# Nanobody edits against a DUF1905 domain-containing protein

The target is a DUF1905 domain-containing protein from Actinomycetes.

Target sequence: MDFSFSAEMWEWRGPAPFYFLSLPVDLADEIKTAASLLSYGWGMIPVVATIRGRDFKTSMFSKNGTYVLPIKNEVRLPLKLAVDELIEVSLRLGA

Starting nanobody, numbered sequentially along the chain: QVQLVESGGGLVQAGGSLRLSCAASGRTFGLIAMGWFRRAPGKEREFVATISLLFGDTFYTDSVKGRFTISRDHAKNTVSLQMNSLRPEDTAVYYCAAVDINNFYAGPDDFTYWGQGTRVTVSA

Co-folded model of the target and the binder:
């Protein structure tokens, strides 16, 4: 299942900063059934994400009625992604 | 490196309760989730419950819903599993496990840190 969305990247500041994109809630509701089949109830969904032509494997996990996609430095830095930048993402569930 | 230490296991009669605890120590700043798995004699390890350390969302396997509650103490990096209405089939070694954001990409095994386990025996 492939789909796209746009979201602003946000920073979670704990002991170290982490960077995330949040799925729009309507999209999260649309994919919830397929996501549950892939996670076996763990709340972590394997995906292949594509940002600006770069594919990478990761997992989404639940946050307050939606899913969040972590953006590691090995993706963020070469693509020069910025906090609060609107970023278009393509996702494929089940990678 | 992260160390996970479980406690609270023991022998209990069916219908009884136990509370398991898991303390995380070491370089814990990258942990994004913690949870419990269990292994019954002769069976594979199975998922029981998880909690997001960032956002607090919880997830349970169907067989424990309504009986088990996972919770966390954010200040102490401790996760607990309250197990009520225990059944003989809940007998297992219970393992604490954690997900590190830096190893989140490890395929089907997102949980990369594991405790040594604590034994729970539920007698009929």
């Amino acid at each position: 299942m492939d789909f796209s969305f746009s979201a602003e990247m946000w920073e979670w500041r704990g002991p170290a900063p982490f960077y995330f994109l949040s799925l729009p809630v309507d999209l999260a509701d649309e994919i919830k059934t397929a996501a549950s089949l892939l996670s076996y109830g763990w709340g972590m969904i394997p995906v292949v994400a594509t940002i600006r032509g770069r594919d990478f494997k990761t997992s989404m996990f639940s946050k307050n009625g939606t899913y969040v996609l972590p953006i590691k430095n090995e993706v963020r830095l070469p693509l020069k992604l910025a906090v609060d930048e609107l970023i278009e993402v393509s996702l494929r569930l089940g990678a | 490196q992260v160390q996970l230490v479980e406690s609270g296991g023991g022998l209990v009669q069916a219908g009884g309760s136990l509370r398991l605890s898991c303390a995380a120590s070491g370089r814990t700043f990258g942990l994004i989730a913690m949870g419990w798995f269990r292994r019954a004699p002769g069976k594979e390890r199975e998922f029981v419950a998880t909690i997001s350390l960032l956002f607090g969302d919880t997830f349970y396997t169907d067989s424990v819903k309504g009986r088990f509650t996972i919770s966390r103490d954010h200040a102490k990096n401790t996760v607990s599993l309250q197990m009520n209405s225990l059944r003989p089939e809940d007998t297992a070694v219970y393992y604490c496990a954690a997900v590190d954001i830096n190893n989140f990409y490890a395929g089907p095994d997102d949980f990369t840190y594991w405790g040594q386990g604590t034994r729970v025996t539920v007698s009929a």

All structures and outcomes here come from computation, and none is measured by experiment.

## Side chains of CDR2 and CDR3

The first design changes binder Asp110 to Gly in CDR3. The starting nanobody, the initial baseline, has no reliable placement on the target, so its contacts cannot be assigned. The edit underperforms in silico, and the placement stays uncertain.

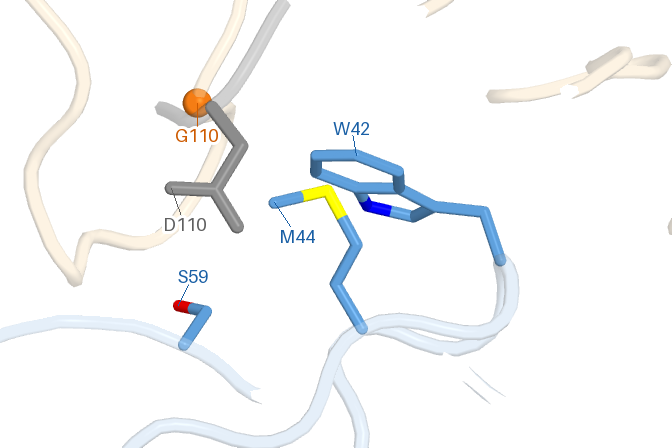
Asp110 to Gly near target Trp42, Met44 and Ser59, with the old side chain gray, the new residue orange and the target's residues blue. Here and below, any dashes link polar atoms that lie close in one sampled model; the discussion ignores those that don't recur across predictions.

Asp57 to Trp in CDR2 is paired with Asn102 to Glu in CDR3, again without known contacts. The pair comes out behind in the prediction, and no dependable pose emerges to explain why.

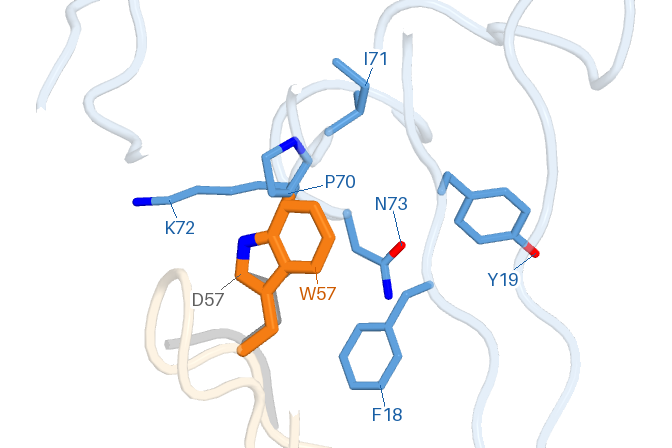
Asp57 to Trp with target Phe18, Tyr19 and Pro70 through Asn73, the old binder overlaid on the new pose.

Ser52 to Pro in CDR2 and Phe111 to Leu in CDR3 are made on the same unplaced baseline. This design is about level by the score and is not kept. Neither new residue holds a consistent contact with the target.

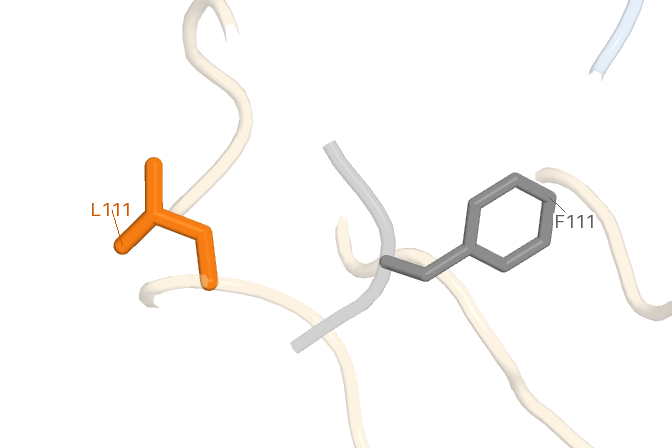
Phe111 to Leu, the old binder overlaid on the new pose, with no target residue in range.

## CDR1 and the flanks of CDR3

Ile32 to Val shortens a CDR1 side chain whose contacts are undefined. The edit is predicted to stabilize the complex, and this design becomes the baseline. The binder now has a defined pose, with Val32 against target Phe18 and Phe61. The smaller hydrophobic group probably fits more easily beside these rings.

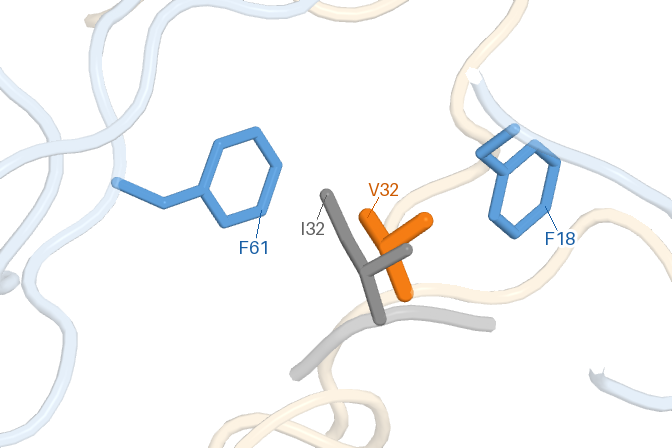
Ile32 to Val beside target Phe18 and Phe61.

Phe111 to Tyr adds a hydroxyl to a ring that rests on target Trp42. The design is far inferior by the score. The pose becomes uncertain, which suggests that a polar group is poorly accommodated at this aromatic contact.

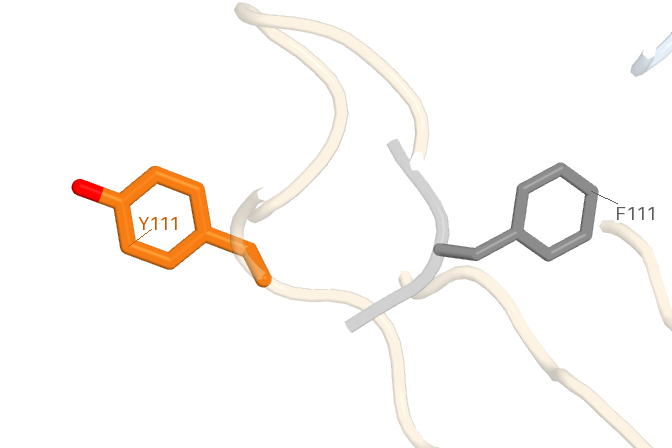
Phe111 to Tyr, the old binder overlaid on the new pose, with no target residue in range.

Val99 to Tyr enlarges a CDR3 residue that only grazes target Met44. This edit is predicted to weaken binding. No reliable pose remains, possibly because the base of the loop lacks room for a ring.

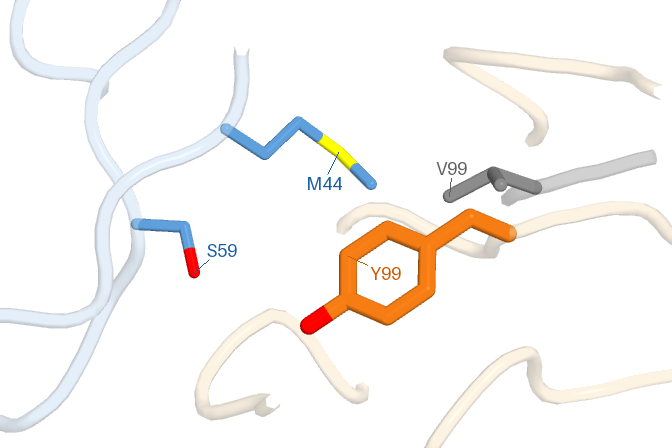
Val99 to Tyr near target Met44 and Ser59.

Asp110 to Lys is combined with Phe111 to Tyr. In the baseline, Asp110 brushes target Met44 and Ser59, and Phe111 meets target Trp42. The combination underperforms in silico and cannot be placed with confidence. The setback is milder than with Tyr111 alone, so the charge reversal cannot simply be blamed.

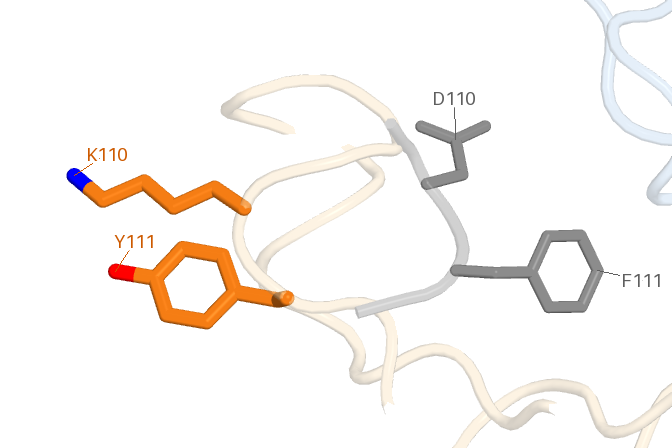
Asp110 to Lys and Phe111 to Tyr, the old binder overlaid on the new pose, with no target residue in range.

## The hydrophobic residues of CDR2

Phe59 to Pro and Tyr105 to Asn remove two rings, the first lying against target Trp42, Gly43 and Ser62, the second reaching from CDR3 to target Lys57 and Thr58. Together they are predicted to destabilize the complex. The pose is unresolved, and lost packing at either site could be responsible.

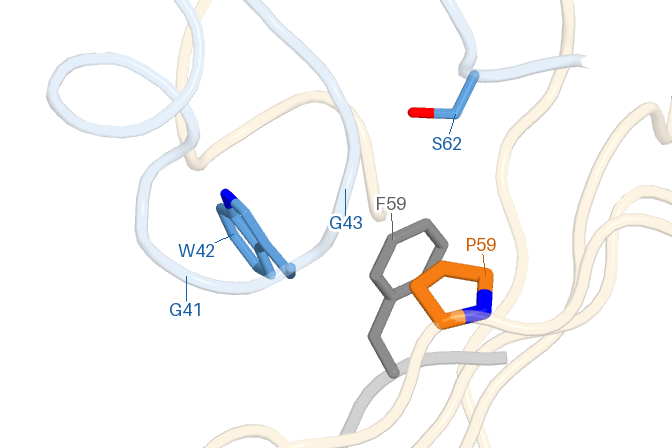
Phe59 to Pro beside target Gly41, Trp42, Gly43 and Ser62.

Phe59 to Leu alone replaces the ring on target Trp42, Gly43 and Ser62 with a branched chain. It comes out behind in the prediction, with no settled pose. Hydrophobicity alone appears insufficient, perhaps because a flat ring better covers this glycine-rich loop.

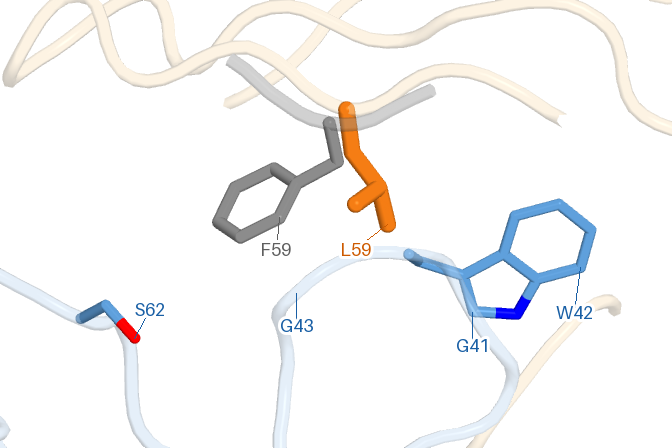
Phe59 to Leu beside target Gly41, Trp42, Gly43 and Ser62.

Phe55 to Met accompanies Phe59 to Ile. Phe55 sits among target Trp10, Phe20, Phe61, Lys63 and Val68, while Phe59 covers target Trp42, Gly43 and Ser62. The design underperforms heavily in silico and has no clear placement. Loss of aromatic packing is a plausible cause, though the two effects cannot be separated.

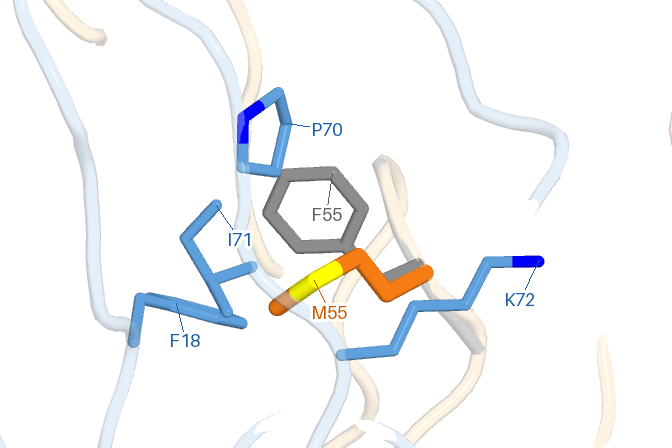
Phe55 to Met with target Phe18, Pro70, Ile71 and Lys72, the old binder overlaid on the new pose.

Leu54 to Trp enlarges a residue nestled against target Trp12, Phe18 and Phe20. The result is inferior by the score. Its pose is uncertain, and the indole may be too bulky for this aromatic cluster.

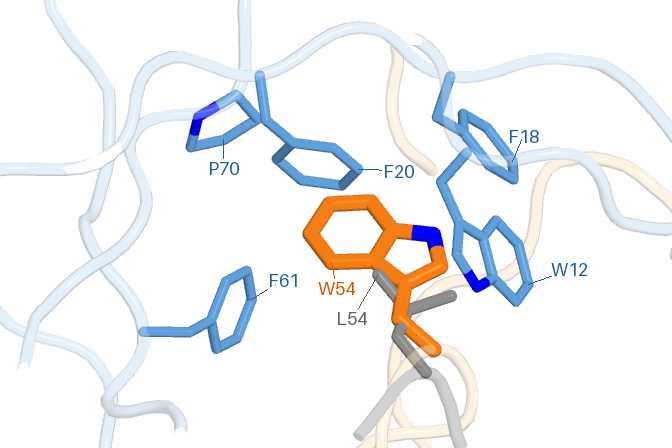
Leu54 to Trp near target Trp12, Phe18, Phe20 and Phe61.

## The loops around target Phe61

Phe104 to Leu and Pro108 to Val both alter CDR3. Phe104 contacts target Ser59, Phe61 and Pro70, while Pro108 just reaches target Trp42. The pair outperforms the baseline in silico, and both edits are carried forward. Leu104 lies against target Phe61, Val108 has no persistent contact, and binder Asp110 gains a hydrogen bond to target Ser59. The loop may settle more comfortably, but neither edit can be credited alone.

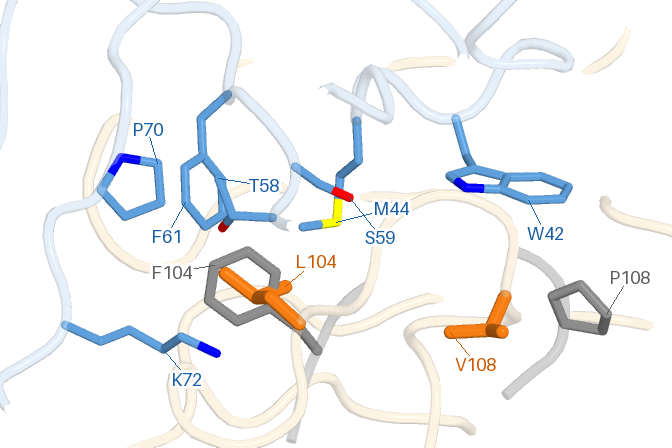
Phe104 to Leu and Pro108 to Val with target Trp42, Ser59, Phe61 and Pro70.

Phe55 to Ile removes the ring held among target Trp10, Phe20, Phe61, Lys63 and Val68. The edit is predicted to weaken binding greatly. The defined pose disappears, suggesting that a shorter aliphatic side chain cannot fill this largely aromatic site.

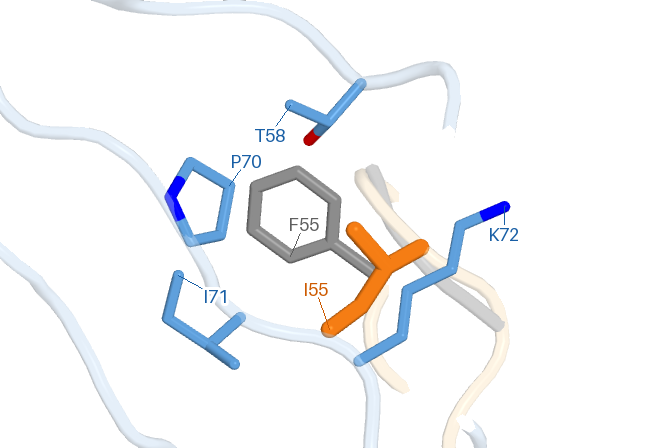
Phe55 to Ile with target Thr58, Pro70, Ile71 and Lys72, the old binder overlaid on the new pose.

Val32 to Tyr puts a ring where valine meets target Phe18 and Phe61. The design comes out behind in the prediction. Tyr32 touches target Phe20 and Phe61, and binder Phe37 gains target Trp42, but binder Asp57 leaves target Ser62 and Leu104 leaves target Phe61. Since valine also beats isoleucine, space here seems limited.

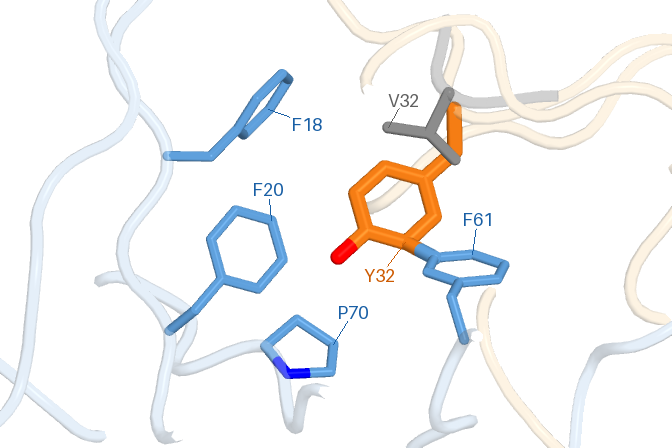
Val32 to Tyr beside target Phe18, Phe20, Phe61 and Pro70.

Leu54 to Phe and Asp57 to Phe add two rings to CDR2. Leu54 contacts target Trp12, Phe18 and Phe20, and Asp57 contacts target Ser62. The design is far inferior by the score. Phe54 keeps leucine's partners and adds target Phe61, Phe57 spans target Ser62 to Asn64, and CDR3 gains contacts too. However, binder Val32 loses target Phe18 and Phe61, and Phe59 loses target Ser62. The added bulk may displace packing that matters more than what is gained.

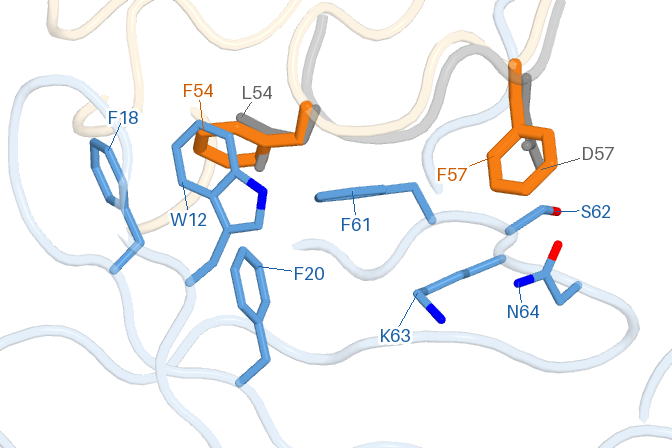
Leu54 to Phe and Asp57 to Phe with target Trp12, Phe18, Phe20 and Phe61 through Asn64.

## Loop aspartates and the target's tryptophan patches

Asp100 to Ser removes a charge from a CDR3 residue with no stable target contact. The edit is predicted to strengthen binding greatly and joins the baseline. Ser100 makes no stable contact either. Elsewhere, binder Ser52 meets target Phe61, and Asp57 trades target Ser62 for contact with target Lys63 and a hydrogen bond to the backbone of target Asn64. Binder Phe47 loses target Gly41, and Asp110 loses its hydrogen bond to target Ser59. The benefit is presumably indirect, perhaps through loop shape or charge.

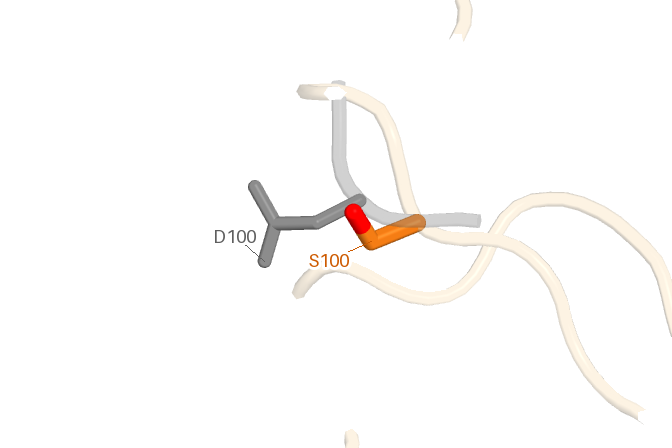
Asp100 to Ser, with no target residue close enough to be drawn.

Asp57 to Asn is made with Phe59 to Thr. Asp57 engages target Lys63 and Asn64, and Phe59 covers target Gly41 through Gly43 and Ser62. This design comes out far behind in the prediction. Asn57 only skims target Ser62, and Thr59 only skims target Gly41 through Gly43. Binder Ser52 loses target Phe61, Tyr105 loses target Ile71, and Asp109 loses its hydrogen bond to target Trp42. Removing the ring, the negative charge beside the lysine, or both could account for this.

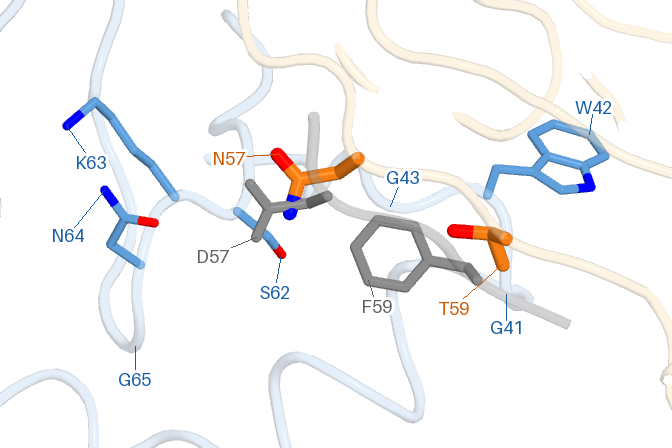
Asp57 to Asn and Phe59 to Thr with target Gly41 through Gly43 and Ser62 through Gly65.

Phe111 to Leu, now on its own, takes a ring away from target Trp42. It is predicted to destabilize the complex severely. Leu111 finds no lasting contact, and the pose shifts. Binder Phe37 and Ala97 move onto target Trp42, while Phe47 leaves it for target Gly41. Binder Thr50 loses its hydrogen bond to that tryptophan's backbone, and Ser52 loses target Phe61. The ring probably holds the binder's orientation, whereas the earlier design with Leu111 had no defined baseline pose to disrupt.

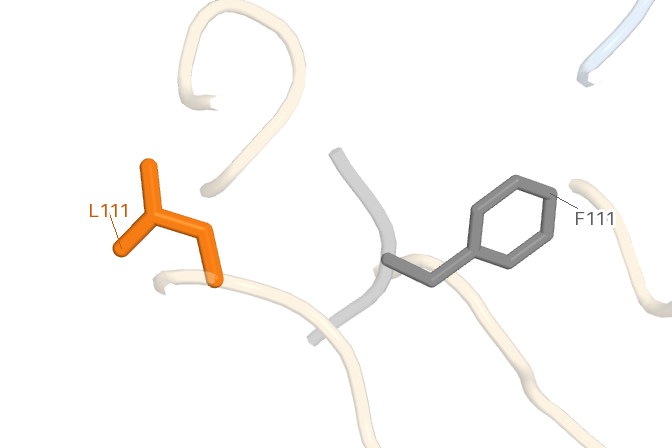
Phe111 to Leu, the old binder overlaid on the new pose, with no target residue in range.

Leu54 to Val shortens the side chain facing target Trp12, Phe18 and Phe20. The design underperforms in silico by a wide margin. Val54 keeps those partners, but binder Phe59 loses target Gly41 and Tyr105 loses target Ile71. The local contacts do not explain the size of the drop, though the results with larger side chains also suggest a need for leucine's particular shape.

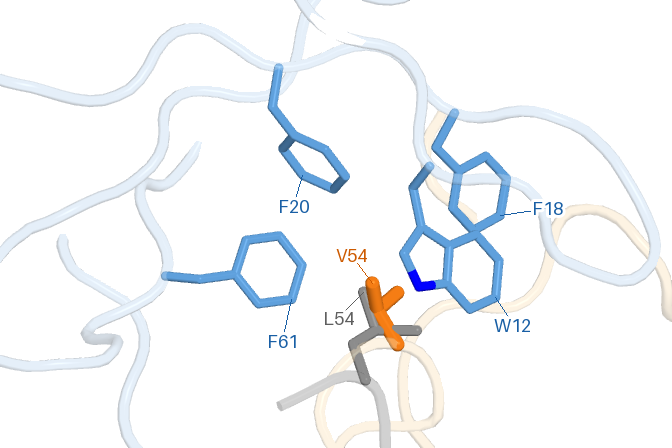
Leu54 to Val beside target Trp12, Phe18, Phe20 and Phe61.

## The interface as a whole

The best design carries Ile32 to Val, Asp100 to Ser, Phe104 to Leu and Pro108 to Val. It is far superior to the start by the score, and its interface is predicted with confidence.

Final sequence: QVQLVESGGGLVQAGGSLRLSCAASGRTFGLVAMGWFRRAPGKEREFVATISLLFGDTFYTDSVKGRFTISRDHAKNTVSLQMNSLRPEDTAVYYCAAVSINNLYAGVDDFTYWGQGTRVTVSA

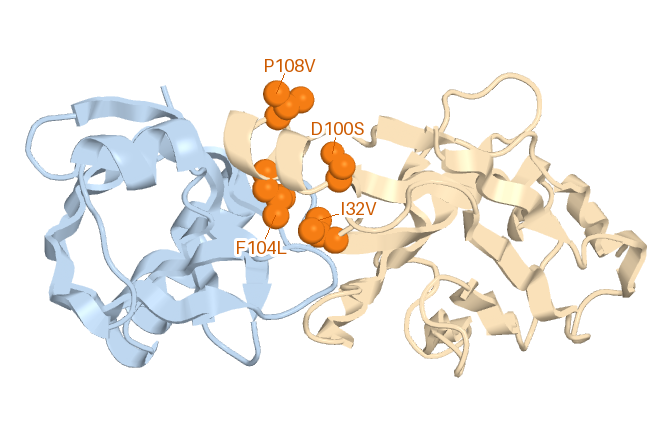
The whole final complex, with the target pale blue, the binder pale orange and the side chains that differ from the start as orange spheres.

On the target's aromatic strand surface, the predictions favor closely fitted hydrophobic side chains: a small Val32 on target Phe61, Leu54 against target Trp12, Phe18 and Phe20, and the Phe55 ring among target Trp10, Phe20 and Phe61. Around target Trp42, they favor phenylalanine at binder positions 59 and 111, accompanied by modelled hydrogen bonds from Thr50 and Asp109.

They also favor serine over aspartate at binder position 100, although it has no steady contact. Support is less direct for Asp57 beside target Lys63 and Asn64, Leu104 with its backbone bonded to target Ser59, and Tyr105 along target Pro70 through Lys72, because these positions change only in pairs.

The predictions disfavor extra bulk at binder positions 32, 54 and 99, a shorter side chain at 54, aliphatic replacements at 55, 59 and 111, and a hydroxyl on the ring at 111.